# Minibinder design against ribonuclease VapC

The target is ribonuclease VapC from a Verrucomicrobiota bacterium.

Target sequence: MEAAVVVLIDTDVLVDYLRDYLPAVRFIEAITDAIGVSVITLAELYVGAAHHEEEHAIEMLVGACTVFDVDGKIARRAGVLRGKYLGSHSVELPDALIAATSELRGARLATLKRKHYPMLADVLVPYRKNR

Starting binder: EEEEEEDEEERERRRELLEKLPEFIEEIVEEFLEAIERIRDEGNEEERASLRRIFIRTMRVELRIMLIIARQILRQ

The two are predicted to dock like this:
């Protein structure tokens, strides 16, 4: 048996999934390993929820995922990463927190925002959206 | 030892999912009934069509998530 590898799904992919965007659906459904989500992404999903149905779908999805909390080690690492890239307008604090989670939890990040994660060498970009 | 702890945590997570499953199902049924009422009560045809599309999309997504949950509960 191969060791399980957690795939940490960034907010943009999960938003597409929750909106039934087929490339996101195909990507998520093809994952045989554990599906992970950061509490940062959880918060962002609820910001975007306009209706009770959307909130319920988020609740169900989170129940099916491994949820990664932000502890002191991740917070500290995120601050260091954010500081390293202050001259880069692409790395905001939420990005740095997600990057630190990927790094310290050993989870491989899947995201459409490759440019927001220059600090990570191994990022999955599962599909591209035309403009 | 570490492997046994992970197995126990995984079993506990599956148990929690199984306990929540009836609740998720009840909420889906409630959403379905509420959506039908909203669509029926909307007098504007364009808005009604929009509500139908949103409802159908949401139901597809929730059913897909239910399949993911089912796979996790049944994993041994």
């Amino acid at each position: 048996m191969e060791a399980a590898v957690v795939v940490l799904i960034d907010t943009d992919v999960l938003v597409d999934y929750l909106r039934d965007y087929l490339p996101a659906v195909r990507f998520i459904e093809a994952i045989t390993d554990a599906i992970g989500v950061s509490v940062i992404t959880l918060a962002e999903l609820y910001v975007g929820a306009a209706h009770h149905e959307e909130e319920h779908a988020i609740e169900m999805l989170v129940g099916a995922c491994t949820v990664f909390d932000v502890d002191g080690k991740i917070a500290r690492r995120a601050g260091v990463l954010r500081g390293k890239y202050l001259g880069s307008h692409s790395v905001e604090l939420p990005d740095a927190l997600i990057a630190a989670t990927s790094e310290l939890r050993g989870a491989r990040l899947a995201t459409l925002k490759r440019k927001h994660y220059p600090m990570l060498a191994d990022v999955l970009v599962p599909y591209r959206k035309n403009r | 030892e570490e492997e046994e702890e992970e197995d126990e945590e995984e079993r506990e997570r599956r148990r929690e999912l199984l306990e929540k499953l009836p609740e998720f199902i009840e909420e889906i049924v409630e959403e379905f009934l509420e959506a039908i009422e909203r669509i029926r009560d909307e007098g504007n045809e364009e808005e009604r069509a929009s509500l139908r599309r949103i409802f159908i999309r949401t139901m597809r997504v929730e059913l897909r998530i239910m399949l993911i949950i089912a796979r996790q509960i049944l994993r041994q």

All structures and binding changes here were predicted computationally, and none was measured experimentally.

## Trial 1

F24I and R57Y altered the binder's first and second helix, respectively. The starting design served as the reference (the best so far) and had no reliable placement on the target. The variant ranked lower, and both mutations were dropped. It was not reliably placed either, so contacts offered no explanation.

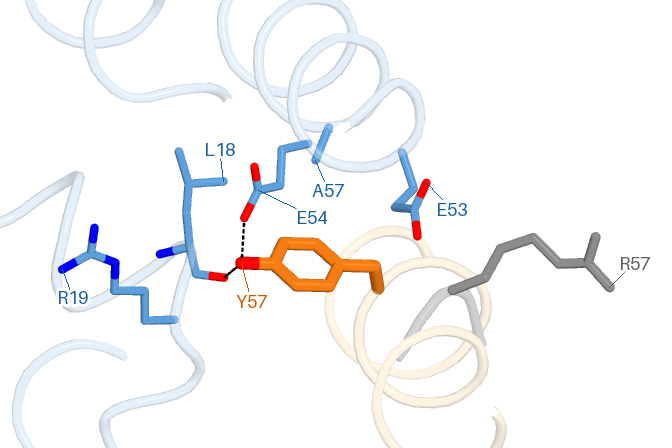
R57Y near target Leu18, Arg19 and Glu53, with the old binder overlaid on the new pose (old side chain gray, new orange, target residues blue). In every panel, a dashed line is a polar contact in that particular model; the discussion ignores those that don't recur across predictions.

## Trial 2

E62H and R71K changed the second helix, whose contacts were still undefined. Predicted affinity rose, and this variant became the reference. The binder now docked convincingly: His62 lay against target Glu53, Ala57 and Met60, and Lys71 hydrogen-bonded to the backbone of target Glu29. Removing a negative charge beside Glu53 may have helped.

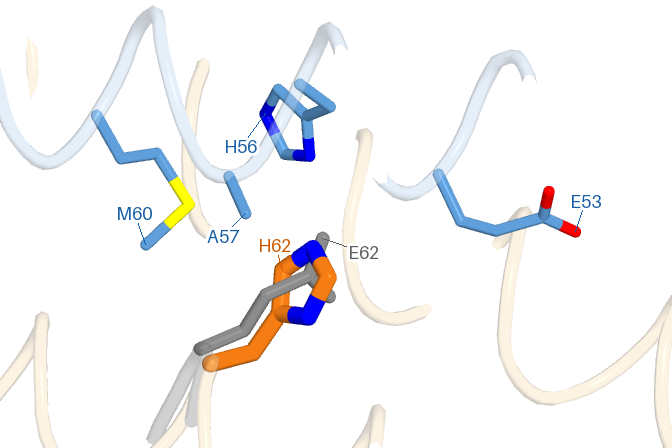
E62H with target Glu53, His56, Ala57 and Met60.

## Trial 3

R64I replaced an arginine that formed salt bridges with target Asp20 and Glu29 and touched Val25. I68Y enlarged a side chain resting on target Tyr17 and Ile28. Computed binding went down sharply, and the pose became uncertain. Lost charge pairing, crowding by tyrosine, or both could explain it.

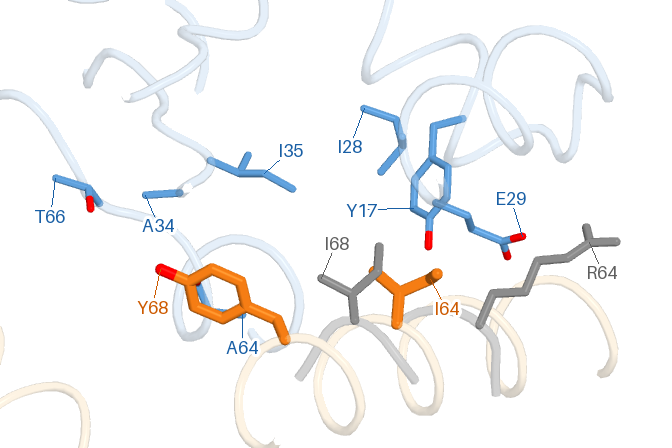
I68Y and R64I with target Tyr17, Ile28, Glu29 and Ile35.

## Trial 4

E27L removed a hydrogen bond to target His56, along with a negative charge near target Glu59. I65A shortened a residue nestled among target Tyr17, Ala57, Met60 and Leu61. The pair underperformed in silico, with no dependable pose. Alanine probably left that hydrophobic patch underfilled.

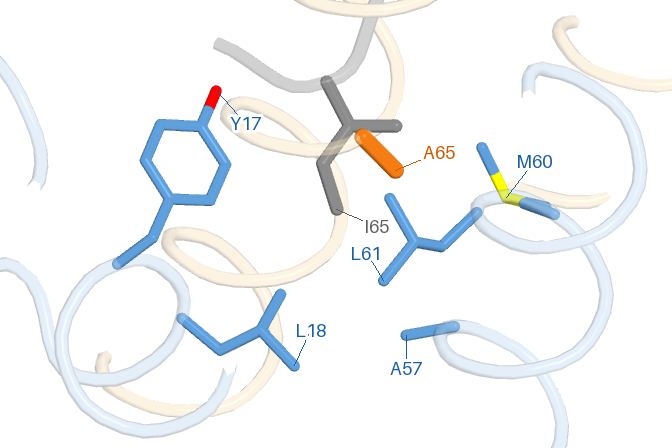
I65A with target Tyr17, Ala57, Met60 and Leu61.

## Trial 5

R38N removed a salt bridge to target Glu53, and H62F replaced the histidine beside target Glu53, Ala57 and Met60. Together they were predicted to destabilize the complex severely. Docking became unreliable, perhaps because the acidic Glu53 lost both of these polar partners at once.

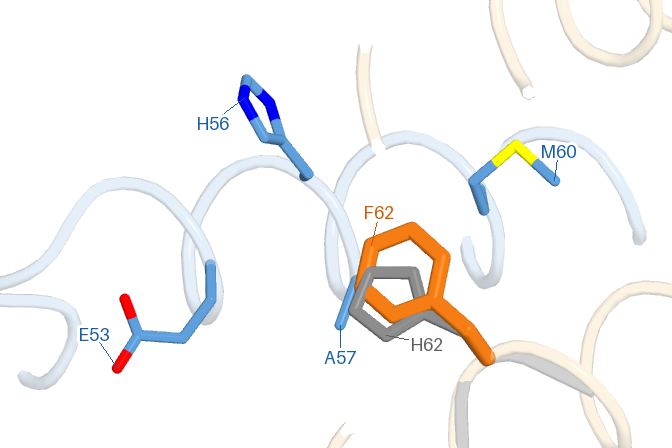
H62F with target Glu53, His56, Ala57 and Met60.

## Trial 6

D7Y changed a residue with no consistent target contact, while F24W enlarged a ring lying on target Glu59 and Met60. Predicted affinity was essentially unchanged, so the reference stayed. Tyr7 remained uninvolved, and Trp24 additionally reached target His56. Gains and losses nearby may have canceled: binder Lys20 paired with target Glu59, but binder Ile28 left target Met60.

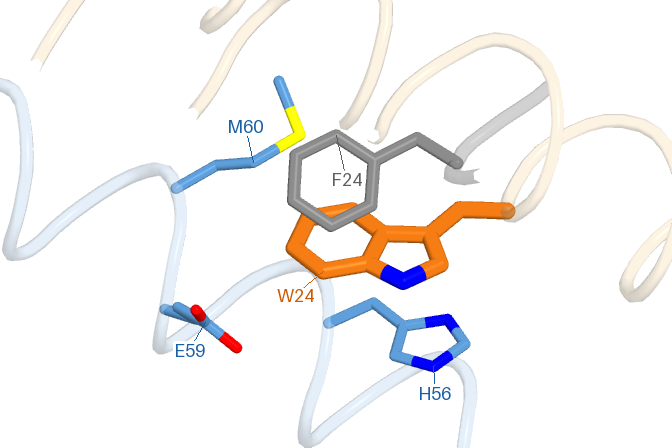
F24W with target His56, Glu59 and Met60, the old binder overlaid on the new pose.

## Trial 7

F24N and E27T introduced small polar side chains in place of the ring on target Glu59 and Met60 and the glutamate bonded to target His56. The variant ranked below the reference. No clear binding mode emerged, possibly because the new residues did not make up for the contacts removed.

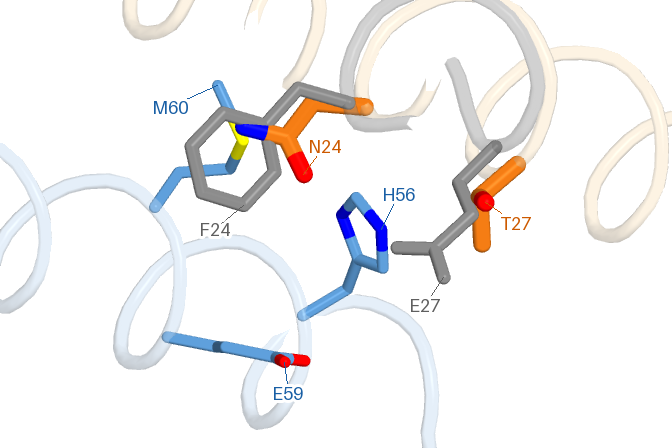
F24N and E27T with target His56, Glu59 and Met60.

## Trial 8

F24Y added a hydroxyl to the ring against target Glu59 and Met60, and R64I removed the salt bridges to target Asp20 and Glu29. Predicted affinity fell steeply, and the binder lost its defined position. R64I, shared with trial 3, was the likelier cause.

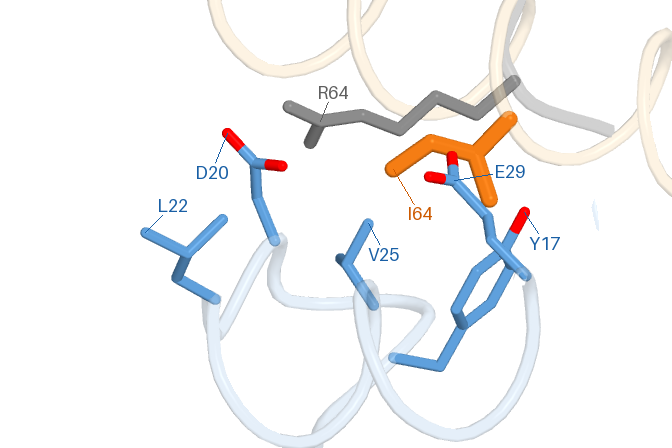
R64I with target Asp20, Val25 and Glu29, the variant overlaid on the earlier pose.

## Trial 9

F24L made the side chain on target Glu59 and Met60 aliphatic, and R75P replaced an arginine touching target Ala34. Computed binding went down, leaving no trustworthy pose. Proline may have disturbed the end of the second helix, though leucine could also have contributed.

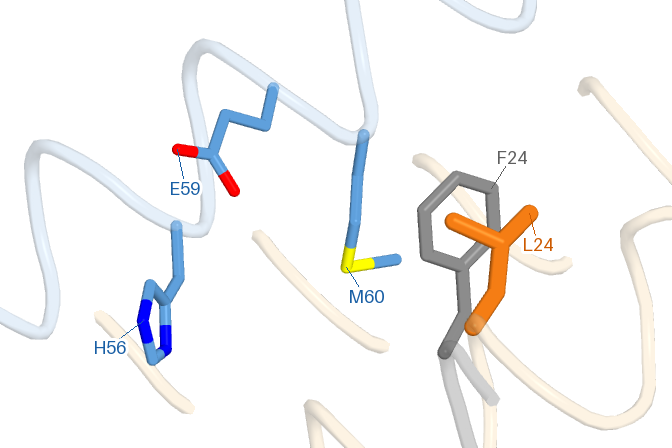
F24L with target His56, Glu59 and Met60.

## Trial 10

L17H altered a contact with target Gly63 and Ala64, while R64K kept the positive charge facing target Asp20 and Glu29. The variant underperformed badly in silico and could not be placed with confidence. Lysine may lack the reach and hydrogen-bonding capacity to bridge both acids, although the histidine's effect was not separated.

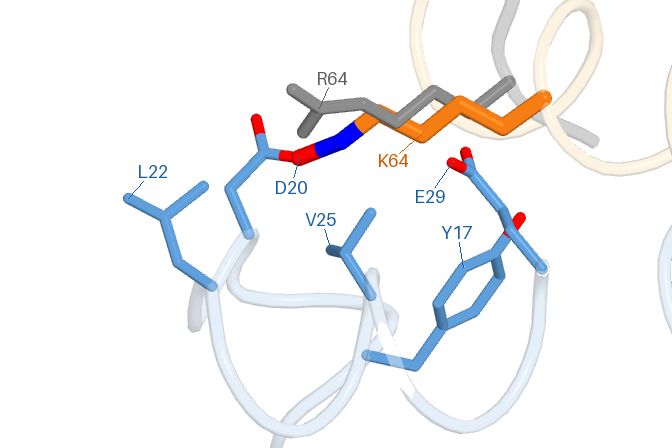
R64K with target Asp20, Val25 and Glu29.

## Trial 11

R13L changed a residue that only grazed target Gly63 through Thr66, and Q72M one that rested on target Ala64. The ranking hardly moved, and neither mutation was kept. Both new side chains made only faint contact, and binder Lys71 lost its backbone hydrogen bond. Extra hydrophobicity seemed to offer little at this edge.

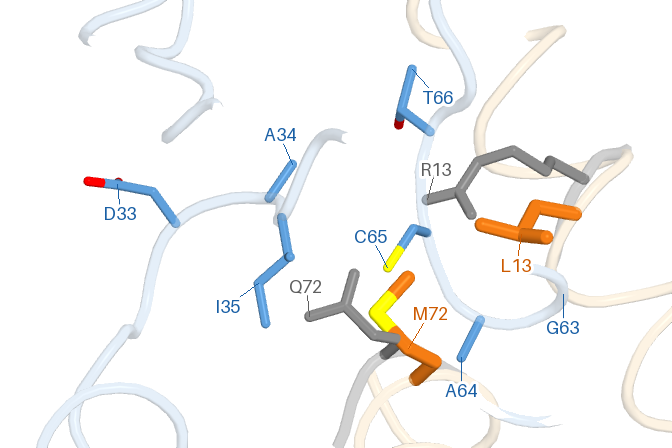
R13L and Q72M with target Asp33 to Ile35 and Gly63 to Thr66.

## Trial 12

K20R changed a lysine with no lasting target contact, and I68L reshaped the side chain on target Tyr17 and Ile28. The pair was predicted to stabilize the complex and became the reference. Arg20 formed a salt bridge with target Glu59. Leu68 kept target Ile28 and traded Tyr17 for Ile35 and Ala64, suggesting that its branching fitted this hydrophobic surface better.

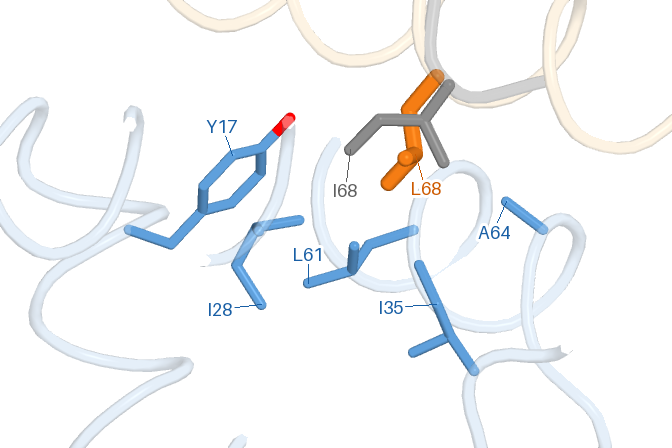
I68L with target Tyr17, Ile28, Ile35 and Ala64.

## Trial 13

R64Y and I65W put large aromatics in place of the arginine bridging target Asp20 and Glu29 and the isoleucine against target Tyr17, Ala57, Met60 and Leu61. The variant ranked far lower, without a settled pose. The salt bridges were forfeited, and tryptophan may have overfilled the patch.

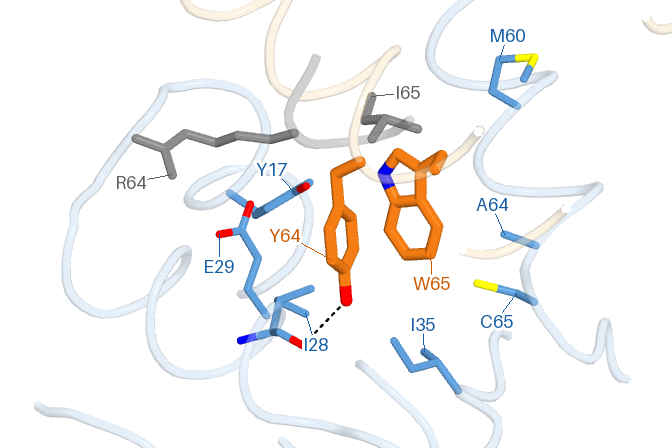
I65W and R64Y with target Tyr17, Ile28, Glu29 and Met60.

## Trial 14

I65D put a charge where isoleucine had met target Tyr17, Ala57, Met60 and Leu61, and I69L altered a contact with target Met60 and Ala64. Predicted affinity dropped heavily, and docking was again uncertain. Burying a carboxylate among nonpolar groups is costly, which made aspartate the main suspect.

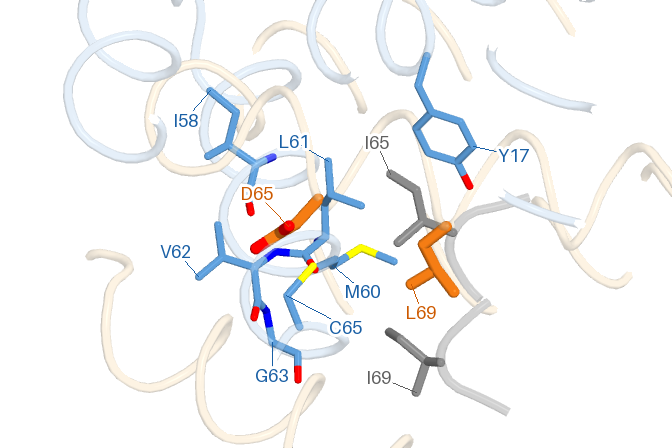
I65D and I69L with target Tyr17, Met60 and Leu61, the variant overlaid on the earlier pose.

## Trial 15

R64Y removed the salt bridges to target Asp20 and Glu29, and R75S shortened a residue touching target Asp33 and Ala34. Computed binding went down by a wide margin, with no credible pose. This matched every other replacement of binder Arg64, although none was tested alone.

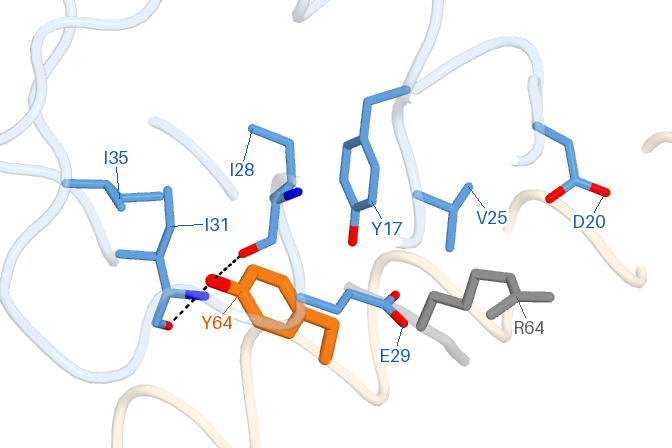
R64Y with target Asp20, Val25 and Glu29.

## Trial 16

L17F enlarged the residue on target Gly63, and I69W the one on target Met60 and Ala64. The variant underperformed the reference in silico. Phe17 added target Met60, while Trp69 exchanged it for Gly63. Binder Phe24 lost target Met60 and binder Leu68 lost target Ala64, so the bulky rings may have displaced their neighbors.

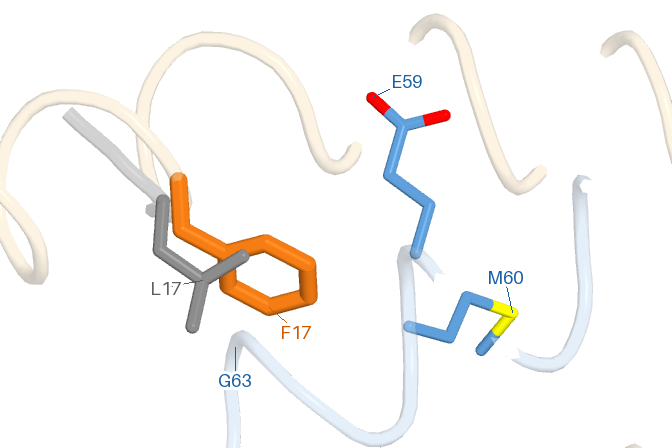
L17F with target Glu59, Met60 and Gly63, the old binder overlaid on the new pose.

## Trial 17

L17Y changed the leucine on target Gly63, and E31Q neutralized a glutamate that touched target Glu53 and hydrogen-bonded to target His56. Predicted affinity fell. Tyr17 spread across target Glu59, Val62 and Gly63, but Gln31 only brushed target His52 and Glu53. Binder Arg38 also lost its salt bridge to Glu53, and these polar losses plausibly outweighed the added packing.

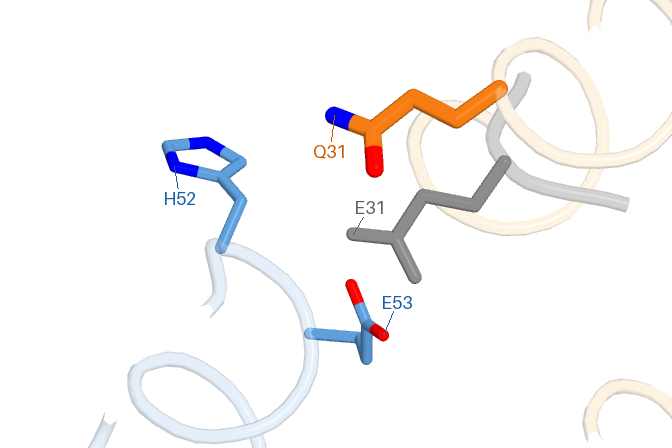
E31Q with target His52 and Glu53, the old binder overlaid on the new pose.

## Trial 18

R20K and R60K swapped lysine for arginines paired with target Glu59 and Asp20, respectively. Computed binding held about level, and the reference was retained. Lys60 preserved its salt bridge, whereas Lys20 scarcely reached Glu59. Undoing K20R cost little here, hinting that I68L had mattered more in trial 12.

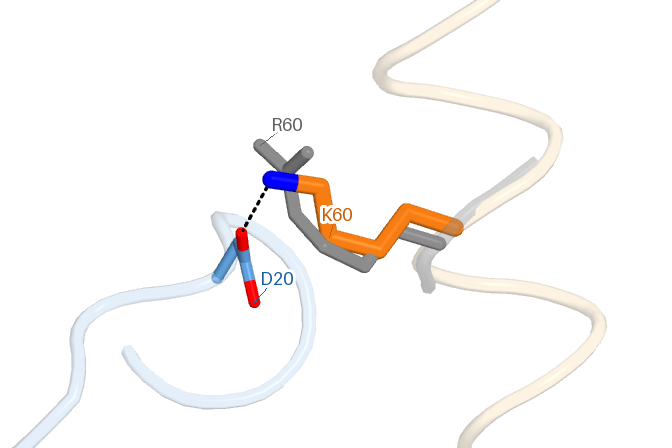
R60K with target Asp20.

## Trial 19

F24D replaced the ring on target Glu59 and Met60, and E27T the glutamate that bonded to target His56 and lay near Glu59. The variant strongly outperformed the reference in silico and replaced it. Asp24 took over hydrogen bonding to His56, Thr27 lightly touched target His52, and binder Arg14 gained hydrogen bonds to the backbone of target Gly63, Ala64 and Cys65.

The first helix apparently reseated, with less repulsion from Glu59. E27T had also appeared with Asn24 in trial 7, so aspartate's charge may have been important, though that earlier variant also lacked K20R and I68L.

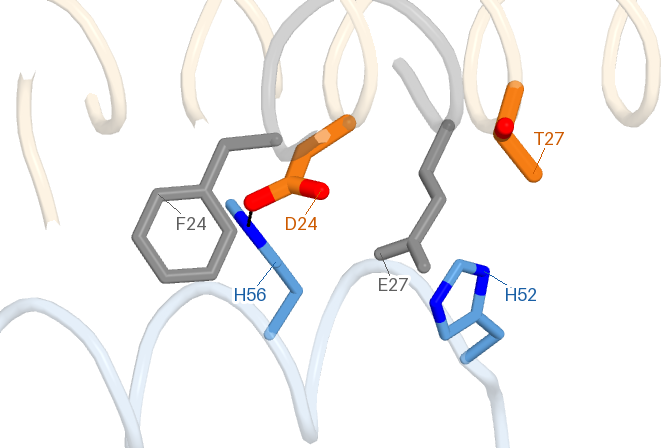
F24D and E27T with target His52 and His56, the old binder overlaid on the new pose.

## Final design

The trial 19 variant was the best overall, ranking far above the start with a confidently predicted interface. It carried K20R, F24D, E27T, E62H, I68L and R71K.

Final sequence: EEEEEEDEEERERRRELLERLPEDIETIVEEFLEAIERIRDEGNEEERASLRRIFIRTMRVHLRIMLLIAKQILRQ

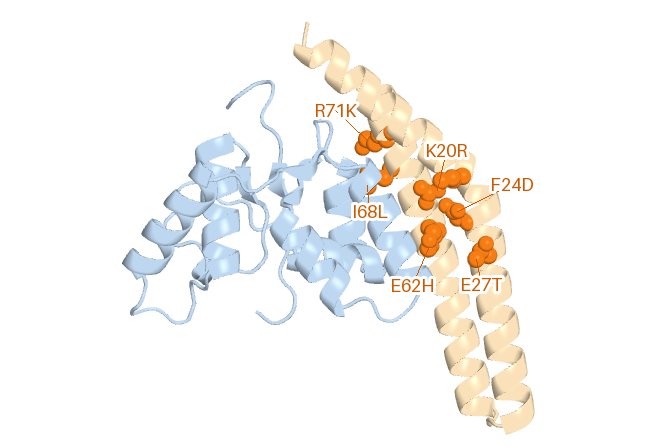
The final complex, with the target pale blue, the binder pale orange and side chains that differ from the start as orange spheres.

## What the target wants from a binder

On the binder's second helix, the predictions favor arginine at 64 to bridge target Asp20 and Glu29, beside medium-sized aliphatic residues. Ile65 covers target Tyr17, Ala57, Met60 and Leu61, Leu68 meets target Ile28, Ile35 and Ala64, and Ile69 rests on target Met60 and Ala64. Either arginine or lysine at 60 can pair with target Asp20.

Polar contacts complete the modelled interface. Binder Asp24 and His62 bond to target His56, binder Glu31 to target His52, and binder Arg20 to target Glu59. Binder Arg14 and Lys71 hold exposed target backbone.

Because mutations came in pairs, individual effects remain inferences. With that caveat, the predictions argue against replacing binder Arg64, even with lysine, against a tiny, bulky or charged residue at 65, and against large aromatics at 17, 68 or 69.